A leucine on one strand of the target, a DUF1918 domain-containing protein, met the starting antibody Fv in two ways, through a hydrogen bond to its backbone and through nonpolar packing.

Target sequence: MRATVGDQLVQHGRVVGQHDKVGEIVEILGQEGHPPYRVRFEDGHEGLCSPGPDTEIRHKDTAR

Starting design: VH: QVQLKQSGPGLVQPGGSLSITCTVSGFSLTGSEIHWVRQSPGKGLEWLGVIGSTGATLYNTPFTSRLSINKDNSKSQVFFKMNSLQSNDTAIYYCARNNILGGLYLDYWGQGTLVTVSA VL: DIQMTQSPVILSVSPGERVSFSCRASQSISDRVHWYQQRTNGSPRLLIKYATELVSGIPSRFSGSGSGTDFTLSINSVESEDIADYYCQQSYRTRRTFGAGTKLELK

That leucine was Leu48. Target residues carry no prefix here, while H: and L: mark the binder's heavy and light chains, each numbered sequentially. All structures and changes in binding were computed, and none was measured.

At the start, H:Glu33 hydrogen-bonded to the Leu48 backbone, and H:Ala56, H:Leu58 and H:Ile100 rested against Leu48, Leu29 and His45 respectively. L:Thr94 engaged Glu27 and Leu29, and the L:Tyr92 backbone hydrogen-bonded to Arg38. L:Arg32 and L:Arg96 lay near the like charges of Arg40 and Arg38. A script chose the substitutions, applying each round's set to the running best.

Round 1 put arginine in place of H:Leu101, a CDR-H3 residue with no lasting hold on the target. The change increased predicted affinity and became the running best. The arginine formed a salt bridge with Asp43 and a hydrogen bond to His45, so a long, positive side chain probably reached polar partners that leucine could not use.

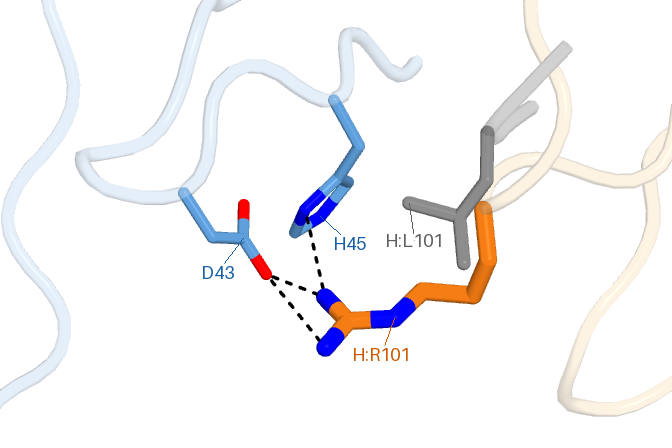
Arginine in place of H:Leu101 near Asp43 and His45, with the old side chain gray, the new one orange and target residues blue. Only one of the repeated predictions is pictured each time, with dashes for its possible hydrogen bonds; the description keeps to bonds found in a majority of the models.

Round 2 combined aspartate in place of H:Thr54, which grazed Leu48 from CDR-H2, with histidine in place of H:Gly103, which had no stable contact. This binder was predicted to stick better than the running best and replaced it. The aspartate hydrogen-bonded to the Ser50 backbone, while the histidine found no regular partner. H:Ile100 gained a backbone-to-backbone hydrogen bond with Glu46 and H:Arg101 settled against His45, although the Asp43 salt bridge and other Glu46 contacts disappeared. The backbone bonds may have outweighed those losses, but neither substitution was isolated.

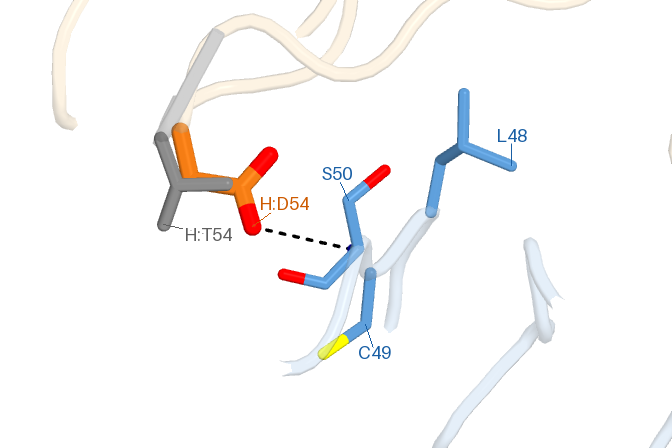
Aspartate in place of H:Thr54, with Leu48, Cys49 and Ser50.

Round 3 introduced alanine in place of H:Gly52, glutamate in place of H:Asn98 and isoleucine in place of L:Val55. Only the glycine had touched the target, lightly, at Leu48. The set was predicted to be strongly affinity-reducing and was dropped. The alanine packed against Leu48, and the other two made no steady contact. Some contacts appeared elsewhere, but the bonds from H:Ile100 to Glu46, H:Arg101 to His45 and L:Thr94 to Arg38 were lost, suggesting a shifted fit.

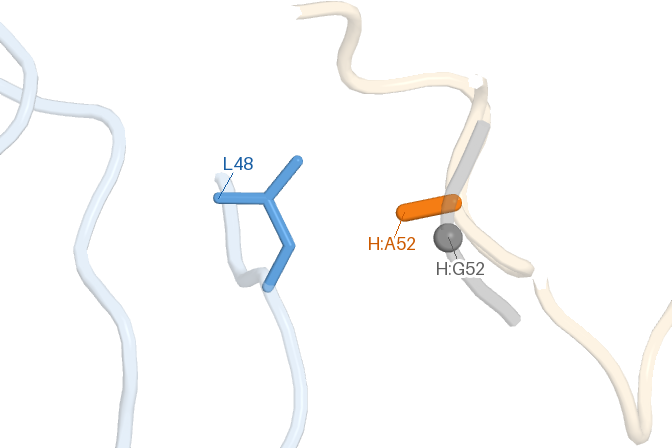
Alanine in place of H:Gly52, with Leu48.

Round 4 paired leucine in place of H:Gly31, which had no regular target contact, with alanine in place of H:Gly52 beside Leu48. The computed result was a large loss in affinity, and the pair was discarded. The leucine found no partner, the alanine again pressed on Leu48, and H:Arg101 lost its hold on His45. Suspicion fell on the alanine, which this round shared with round 3.

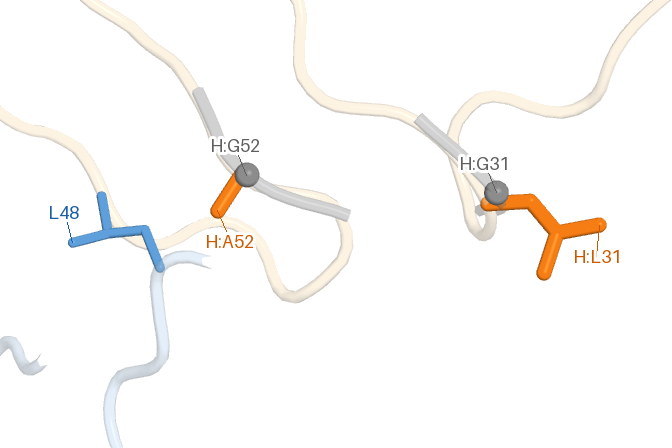
Alanine in place of H:Gly52 and leucine in place of H:Gly31, with Leu48.

Round 5 brought leucine in place of H:Gly31, arginine in place of H:Gly102 and isoleucine in place of L:Val55. Of the old residues, only H:Gly102 had a steady contact, a backbone-to-backbone hydrogen bond with Gly44. In the model the set helped binding, and all three were carried forward. The new arginine lay against Arg40 and Glu46 and formed a salt bridge with the latter, while H:Arg101 slipped from His45. Pairing with Glu46 plausibly outweighed the like charge of Arg40, though the other two substitutions, still without contacts, may have contributed.

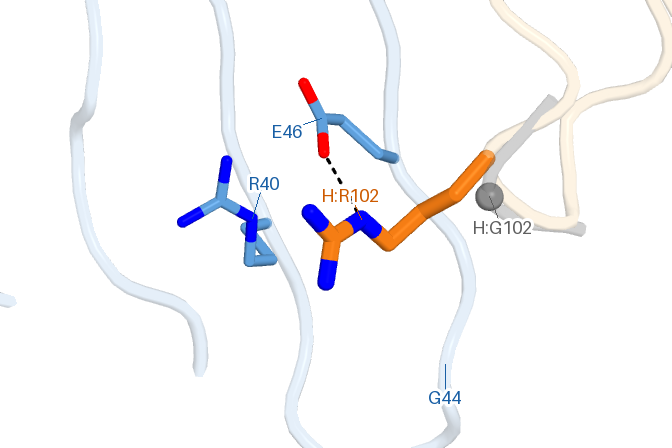
Arginine in place of H:Gly102, with Arg40, Gly44 and Glu46.

Round 6 tested alanine alone in place of H:Gly52, next to Leu48. It decreased predicted affinity and was not kept. The methyl group packed against Leu48, and the L:Ser91 backbone gained a hydrogen bond to Arg38, so the contacts did not explain the loss. With every alanine design here faring worse, the position may need glycine's small size or backbone freedom.

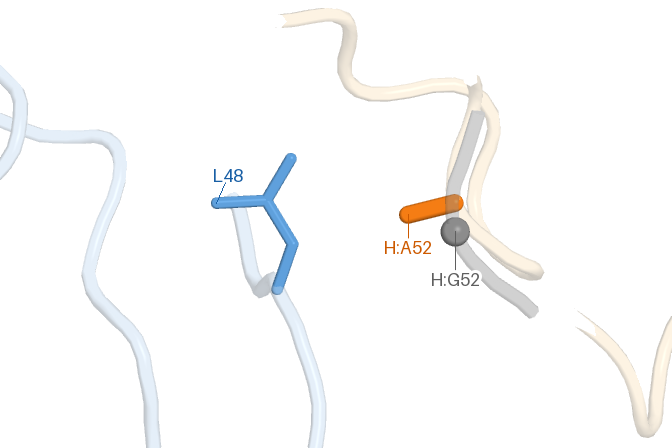
Alanine as the sole substitution in place of H:Gly52, with Leu48.

Round 7 put proline in place of L:Thr94, a CDR-L3 residue that hydrogen-bonded to Glu27 through backbone and side chain and lay against Leu29. This binder was expected to stick far worse than the running best and was rejected. The model could not place it on the target with confidence. Proline has neither a backbone NH nor a hydroxyl, so it probably removed the attachment to Glu27, and its ring may have distorted the loop.

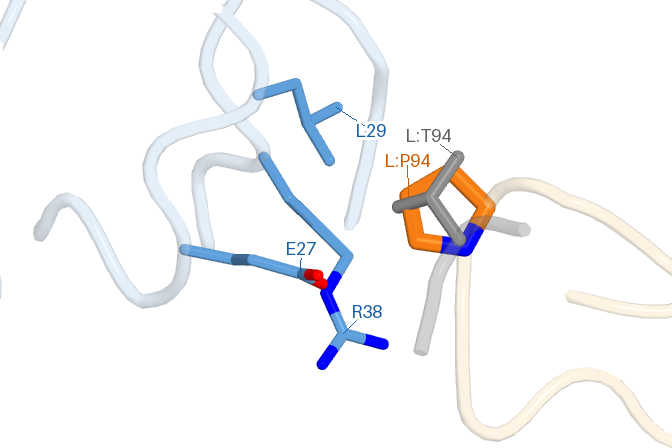
Proline in place of L:Thr94, with Glu27, Leu29 and Arg38.

Round 8 used leucine in place of both H:Arg101, by then only brushing Gly44 and His45, and H:Arg102, which engaged Arg40 and Glu46. The prediction was a sharp reduction in affinity, so both arginines stayed. H:Leu101 packed against His45, but H:Leu102 held nothing steadily. Nonpolar packing apparently could not replace positive charge beside this acidic stretch, though the cost could not be divided between the positions.

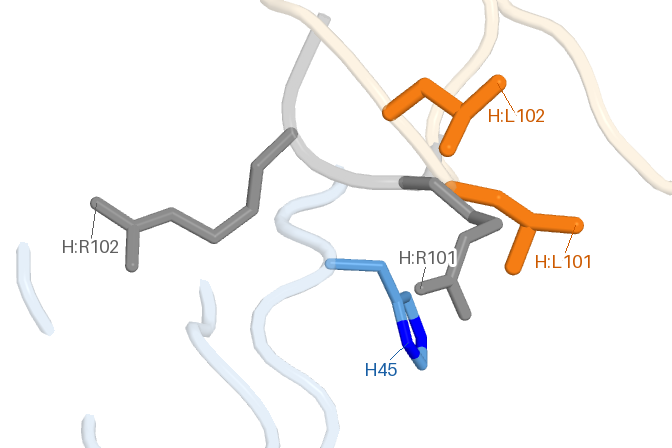
Leucine in place of H:Arg101 and H:Arg102, with His45 and the old binder laid onto the new pose.

Round 9 combined proline in place of H:Ala56, isoleucine in place of H:Leu104 and alanine in place of L:Ser91. The old alanine sat against Leu48, Cys49 and Ser50, the leucine skimmed Glu46, and the serine skimmed Arg38. The model pointed to a loss in affinity, and none was kept. Proline and isoleucine preserved their predecessors' contacts, while L:Ala91 left Arg38. H:His103 gained a hydrogen bond to the Gly44 backbone, but H:Arg102 stopped packing against Arg40 and Glu46, a possible indirect cause.

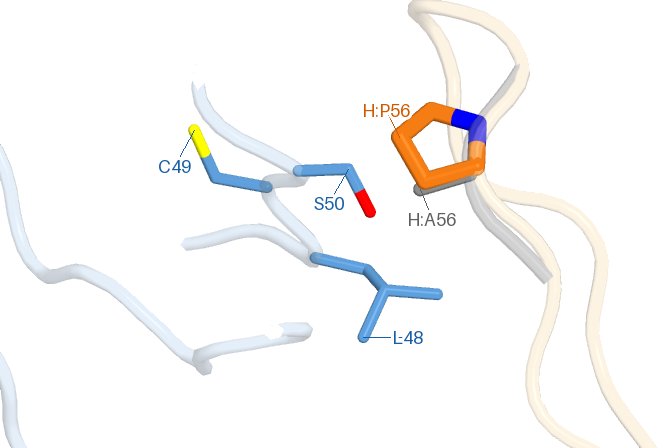
Proline in place of H:Ala56, with Leu48, Cys49 and Ser50.

Round 10 put alanine in place of H:Leu58, which spanned Leu29 and Leu48, and aspartate in place of H:Ile100, which lay on His45 and bonded to the Glu46 backbone. The pair hurt predicted binding badly and was set aside. The alanine reached only Leu29, and the aspartate had no lasting contact, although H:Arg101 returned to His45. Lost nonpolar bulk and a new negative charge near Glu46 were both plausible causes.

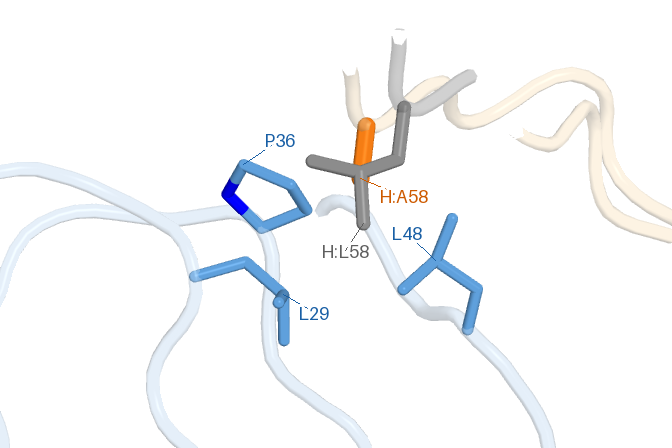
Alanine in place of H:Leu58, with Leu29, Pro36 and Leu48.

Round 11 tried glycine in place of L:Arg93, which lightly touched Glu27 and Arg38. Predicted affinity decreased, and the arginine was retained. Glycine grazed only Glu27, and on the other chain H:Arg102 lost its packing and its Glu46 salt bridge. Despite its faint contacts, L:Arg93 may have steadied the pose or supplied useful charge near Glu27.

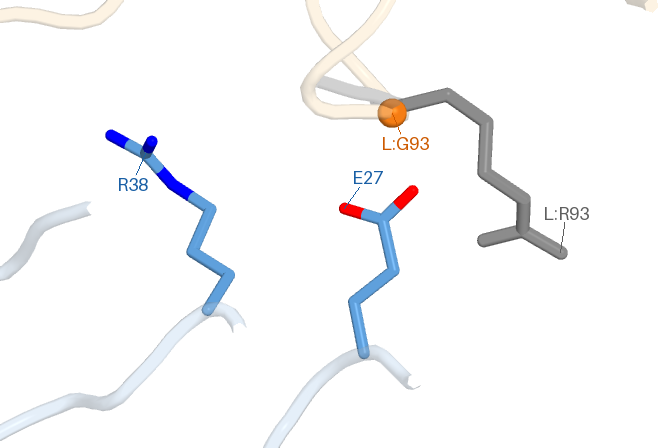
Glycine in place of L:Arg93, with Glu27 and Arg38.

Round 12 paired serine in place of H:Arg102, the partner of Arg40 and Glu46, with glutamate in place of H:Leu104, at the edge of Glu46. This binder was modelled as sticking worse than the running best and went no further. Neither new residue held the target. H:Arg101 reached the Asp43 backbone and His45, and H:His103 hydrogen-bonded to Glu46, but these apparently did not offset a missing salt bridge and an extra negative charge.

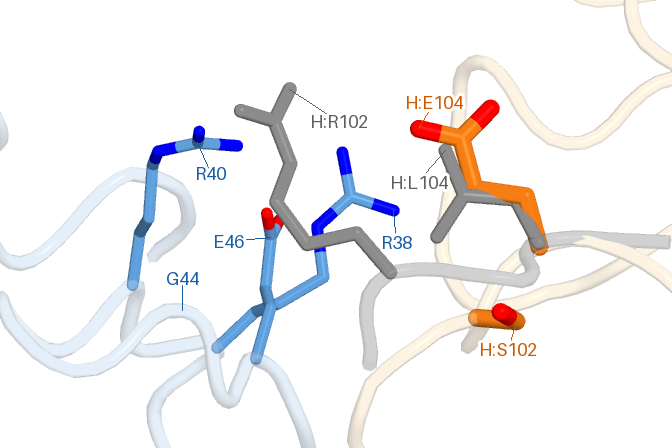
Serine in place of H:Arg102 and glutamate in place of H:Leu104, with Arg38, Arg40, Gly44 and Glu46.

Round 13 introduced serine in place of H:Asp54, now only brushing Leu48, Cys49 and Ser50, and isoleucine in place of L:Arg93, in loose contact with Glu27 and Arg38. The pair was computed to be strongly affinity-reducing and was dropped. The serine hydrogen-bonded to the Leu48 backbone and the isoleucine packed against Glu27, so contacts did not account for the result. Removing L:Arg93 may have mattered, as in round 11.

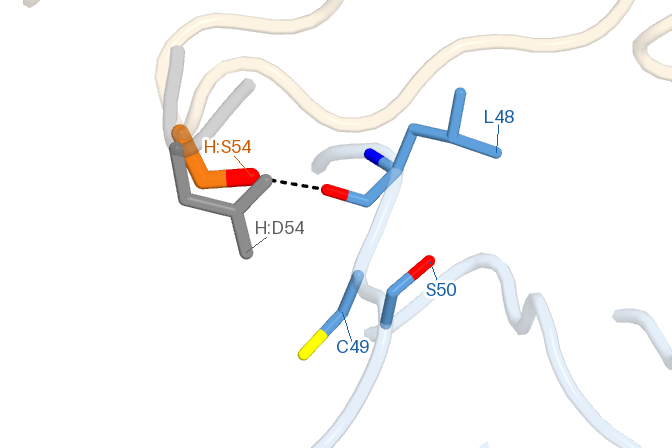
Serine in place of H:Asp54, with Leu48, Cys49 and Ser50.

Round 14 put serine in place of both H:Leu104, which skimmed Glu46, and L:Thr94, which held Glu27 and Leu29. The calculation indicated a loss in affinity, leaving the running best unchanged. L:Ser94 reproduced the threonine's contacts, but H:Ser104 had no steady partner, and H:Arg102 no longer packed against Arg40 or Glu46. The leucine may have supported CDR-H3, though the missing threonine methyl could also have counted.

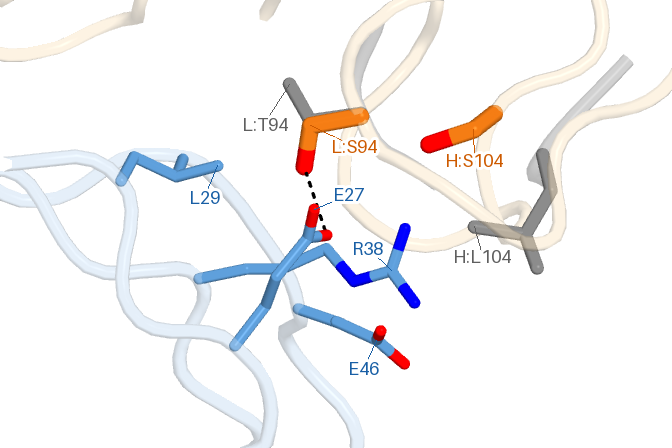
Serine in place of L:Thr94 and H:Leu104, with Glu27, Leu29, Arg38 and Glu46.

Round 15 tested tyrosine in place of L:Thr94, the partner of Glu27 and Leu29. It hurt binding in the model and was not adopted. Tyrosine kept the backbone bond to Glu27 and spread across Leu29, Arg38 and Leu48, and further contacts formed elsewhere. However, the side-chain bond to Glu27 vanished, as did the packing of H:Arg102. A small hydroxyl-bearing residue seemed to suit this spot better than a broad ring.

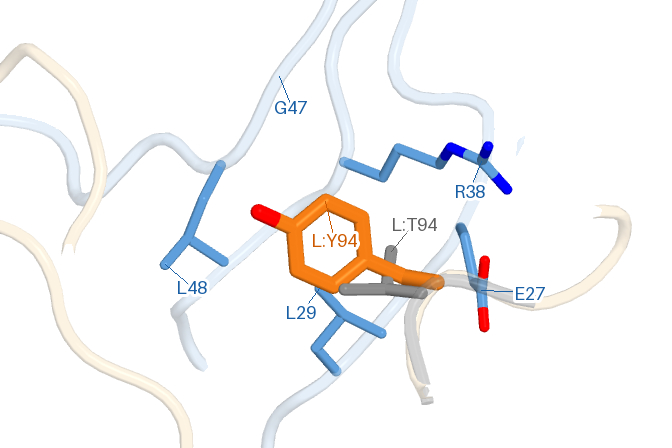
Tyrosine in place of L:Thr94, with Glu27, Leu29, Arg38, Gly47 and Leu48.

Round 16 put serine alone in place of H:Arg102, which lay against Arg40 and formed the Glu46 salt bridge. The change decreased predicted affinity and was discarded. Serine made no lasting contact, although H:His103 took up Glu46 and H:Arg101 packed against His45. This isolated the arginine's advantage over serine, probably a matter of both reach and charge.

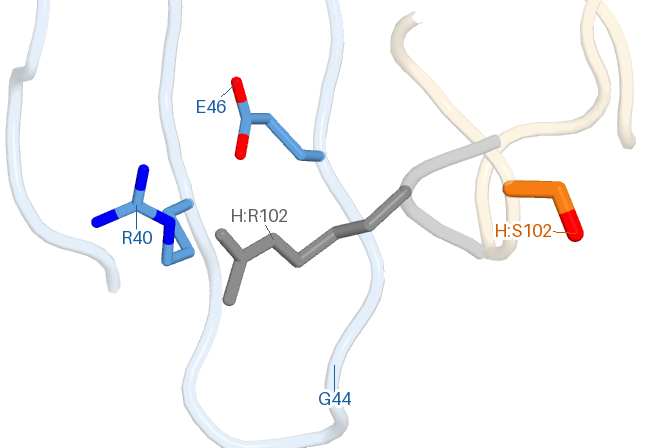
Serine in place of H:Arg102, with Arg40, Gly44 and Glu46.

Round 17 combined leucine in place of H:Ala56, which rested on Leu48, Cys49 and Ser50, with threonine in place of L:Arg93, lightly touching Glu27 and Arg38. This binder was predicted to stick far worse than the running best and was rejected. The leucine added Pro36 to the alanine's contacts, the threonine only grazed Glu27, and H:Arg102 stopped packing against Glu46. Crowding at H:56, removal of L:Arg93 or both could have been responsible.

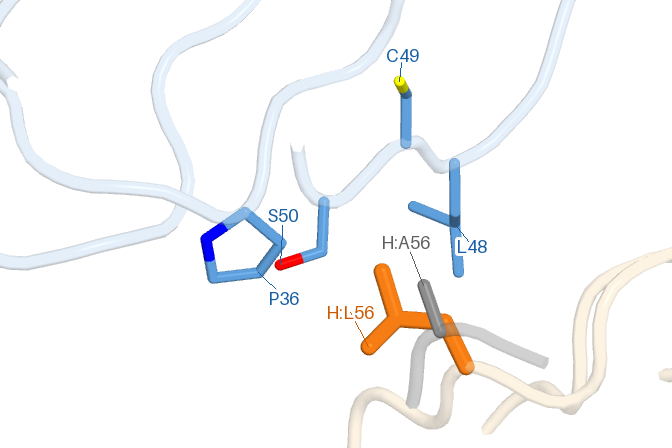
Leucine in place of H:Ala56, with Pro36, Leu48, Cys49 and Ser50.

The overall best was the round 5 design, carrying H:Leu31, H:Asp54, H:Arg101, H:Arg102, H:His103 and L:Ile55. It was predicted to bind far better than the starting design, with a confidently modelled interface.

Final design: VH: QVQLKQSGPGLVQPGGSLSITCTVSGFSLTLSEIHWVRQSPGKGLEWLGVIGSDGATLYNTPFTSRLSINKDNSKSQVFFKMNSLQSNDTAIYYCARNNIRRHLYLDYWGQGTLVTVSA VL: DIQMTQSPVILSVSPGERVSFSCRASQSISDRVHWYQQRTNGSPRLLIKYATELISGIPSRFSGSGSGTDFTLSINSVESEDIADYYCQQSYRTRRTFGAGTKLELK

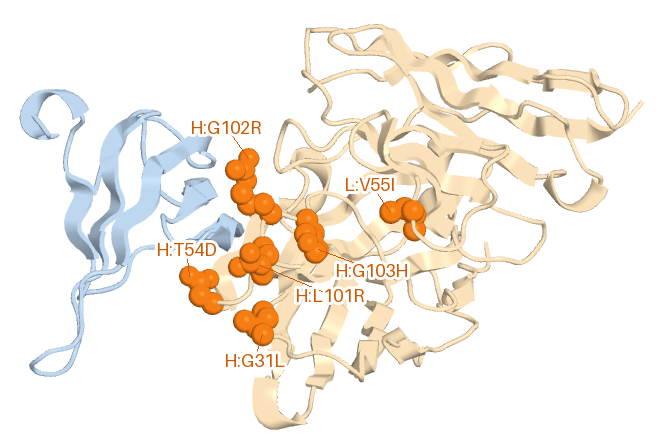
The whole final complex, with the target pale blue, the binder pale orange and side chains that differ from the start as orange spheres.

The predictions favored a binder that followed the target strand from His45 to Ser50 while also holding Glu27. Along the strand, H:Glu33 and H:Ile100 bonded to the target backbone, with the isoleucine's nonpolar side chain on His45. Around Leu48, the preferred residues were glycine at H:52, a small alanine at H:56 and a larger leucine at H:58 that also reached Leu29, although the last two were changed only alongside other substitutions. The acidic Asp43 and Glu46 region favored long, positive side chains at H:101 and H:102, even with Arg40 close by. At Glu27, the model preferred threonine at L:94, with its backbone NH and short hydroxyl, and arginine beside it at L:93.

The predictions argued against proline or tyrosine at L:94, alanine at H:52 and removing the arginines at H:102 or L:93. Designs with new acidic residues at H:98, H:100 or H:104 also fared worse, though none was tested alone. Extra packing was an unreliable guide on this target, since several substitutions touched more of it and still lowered predicted affinity.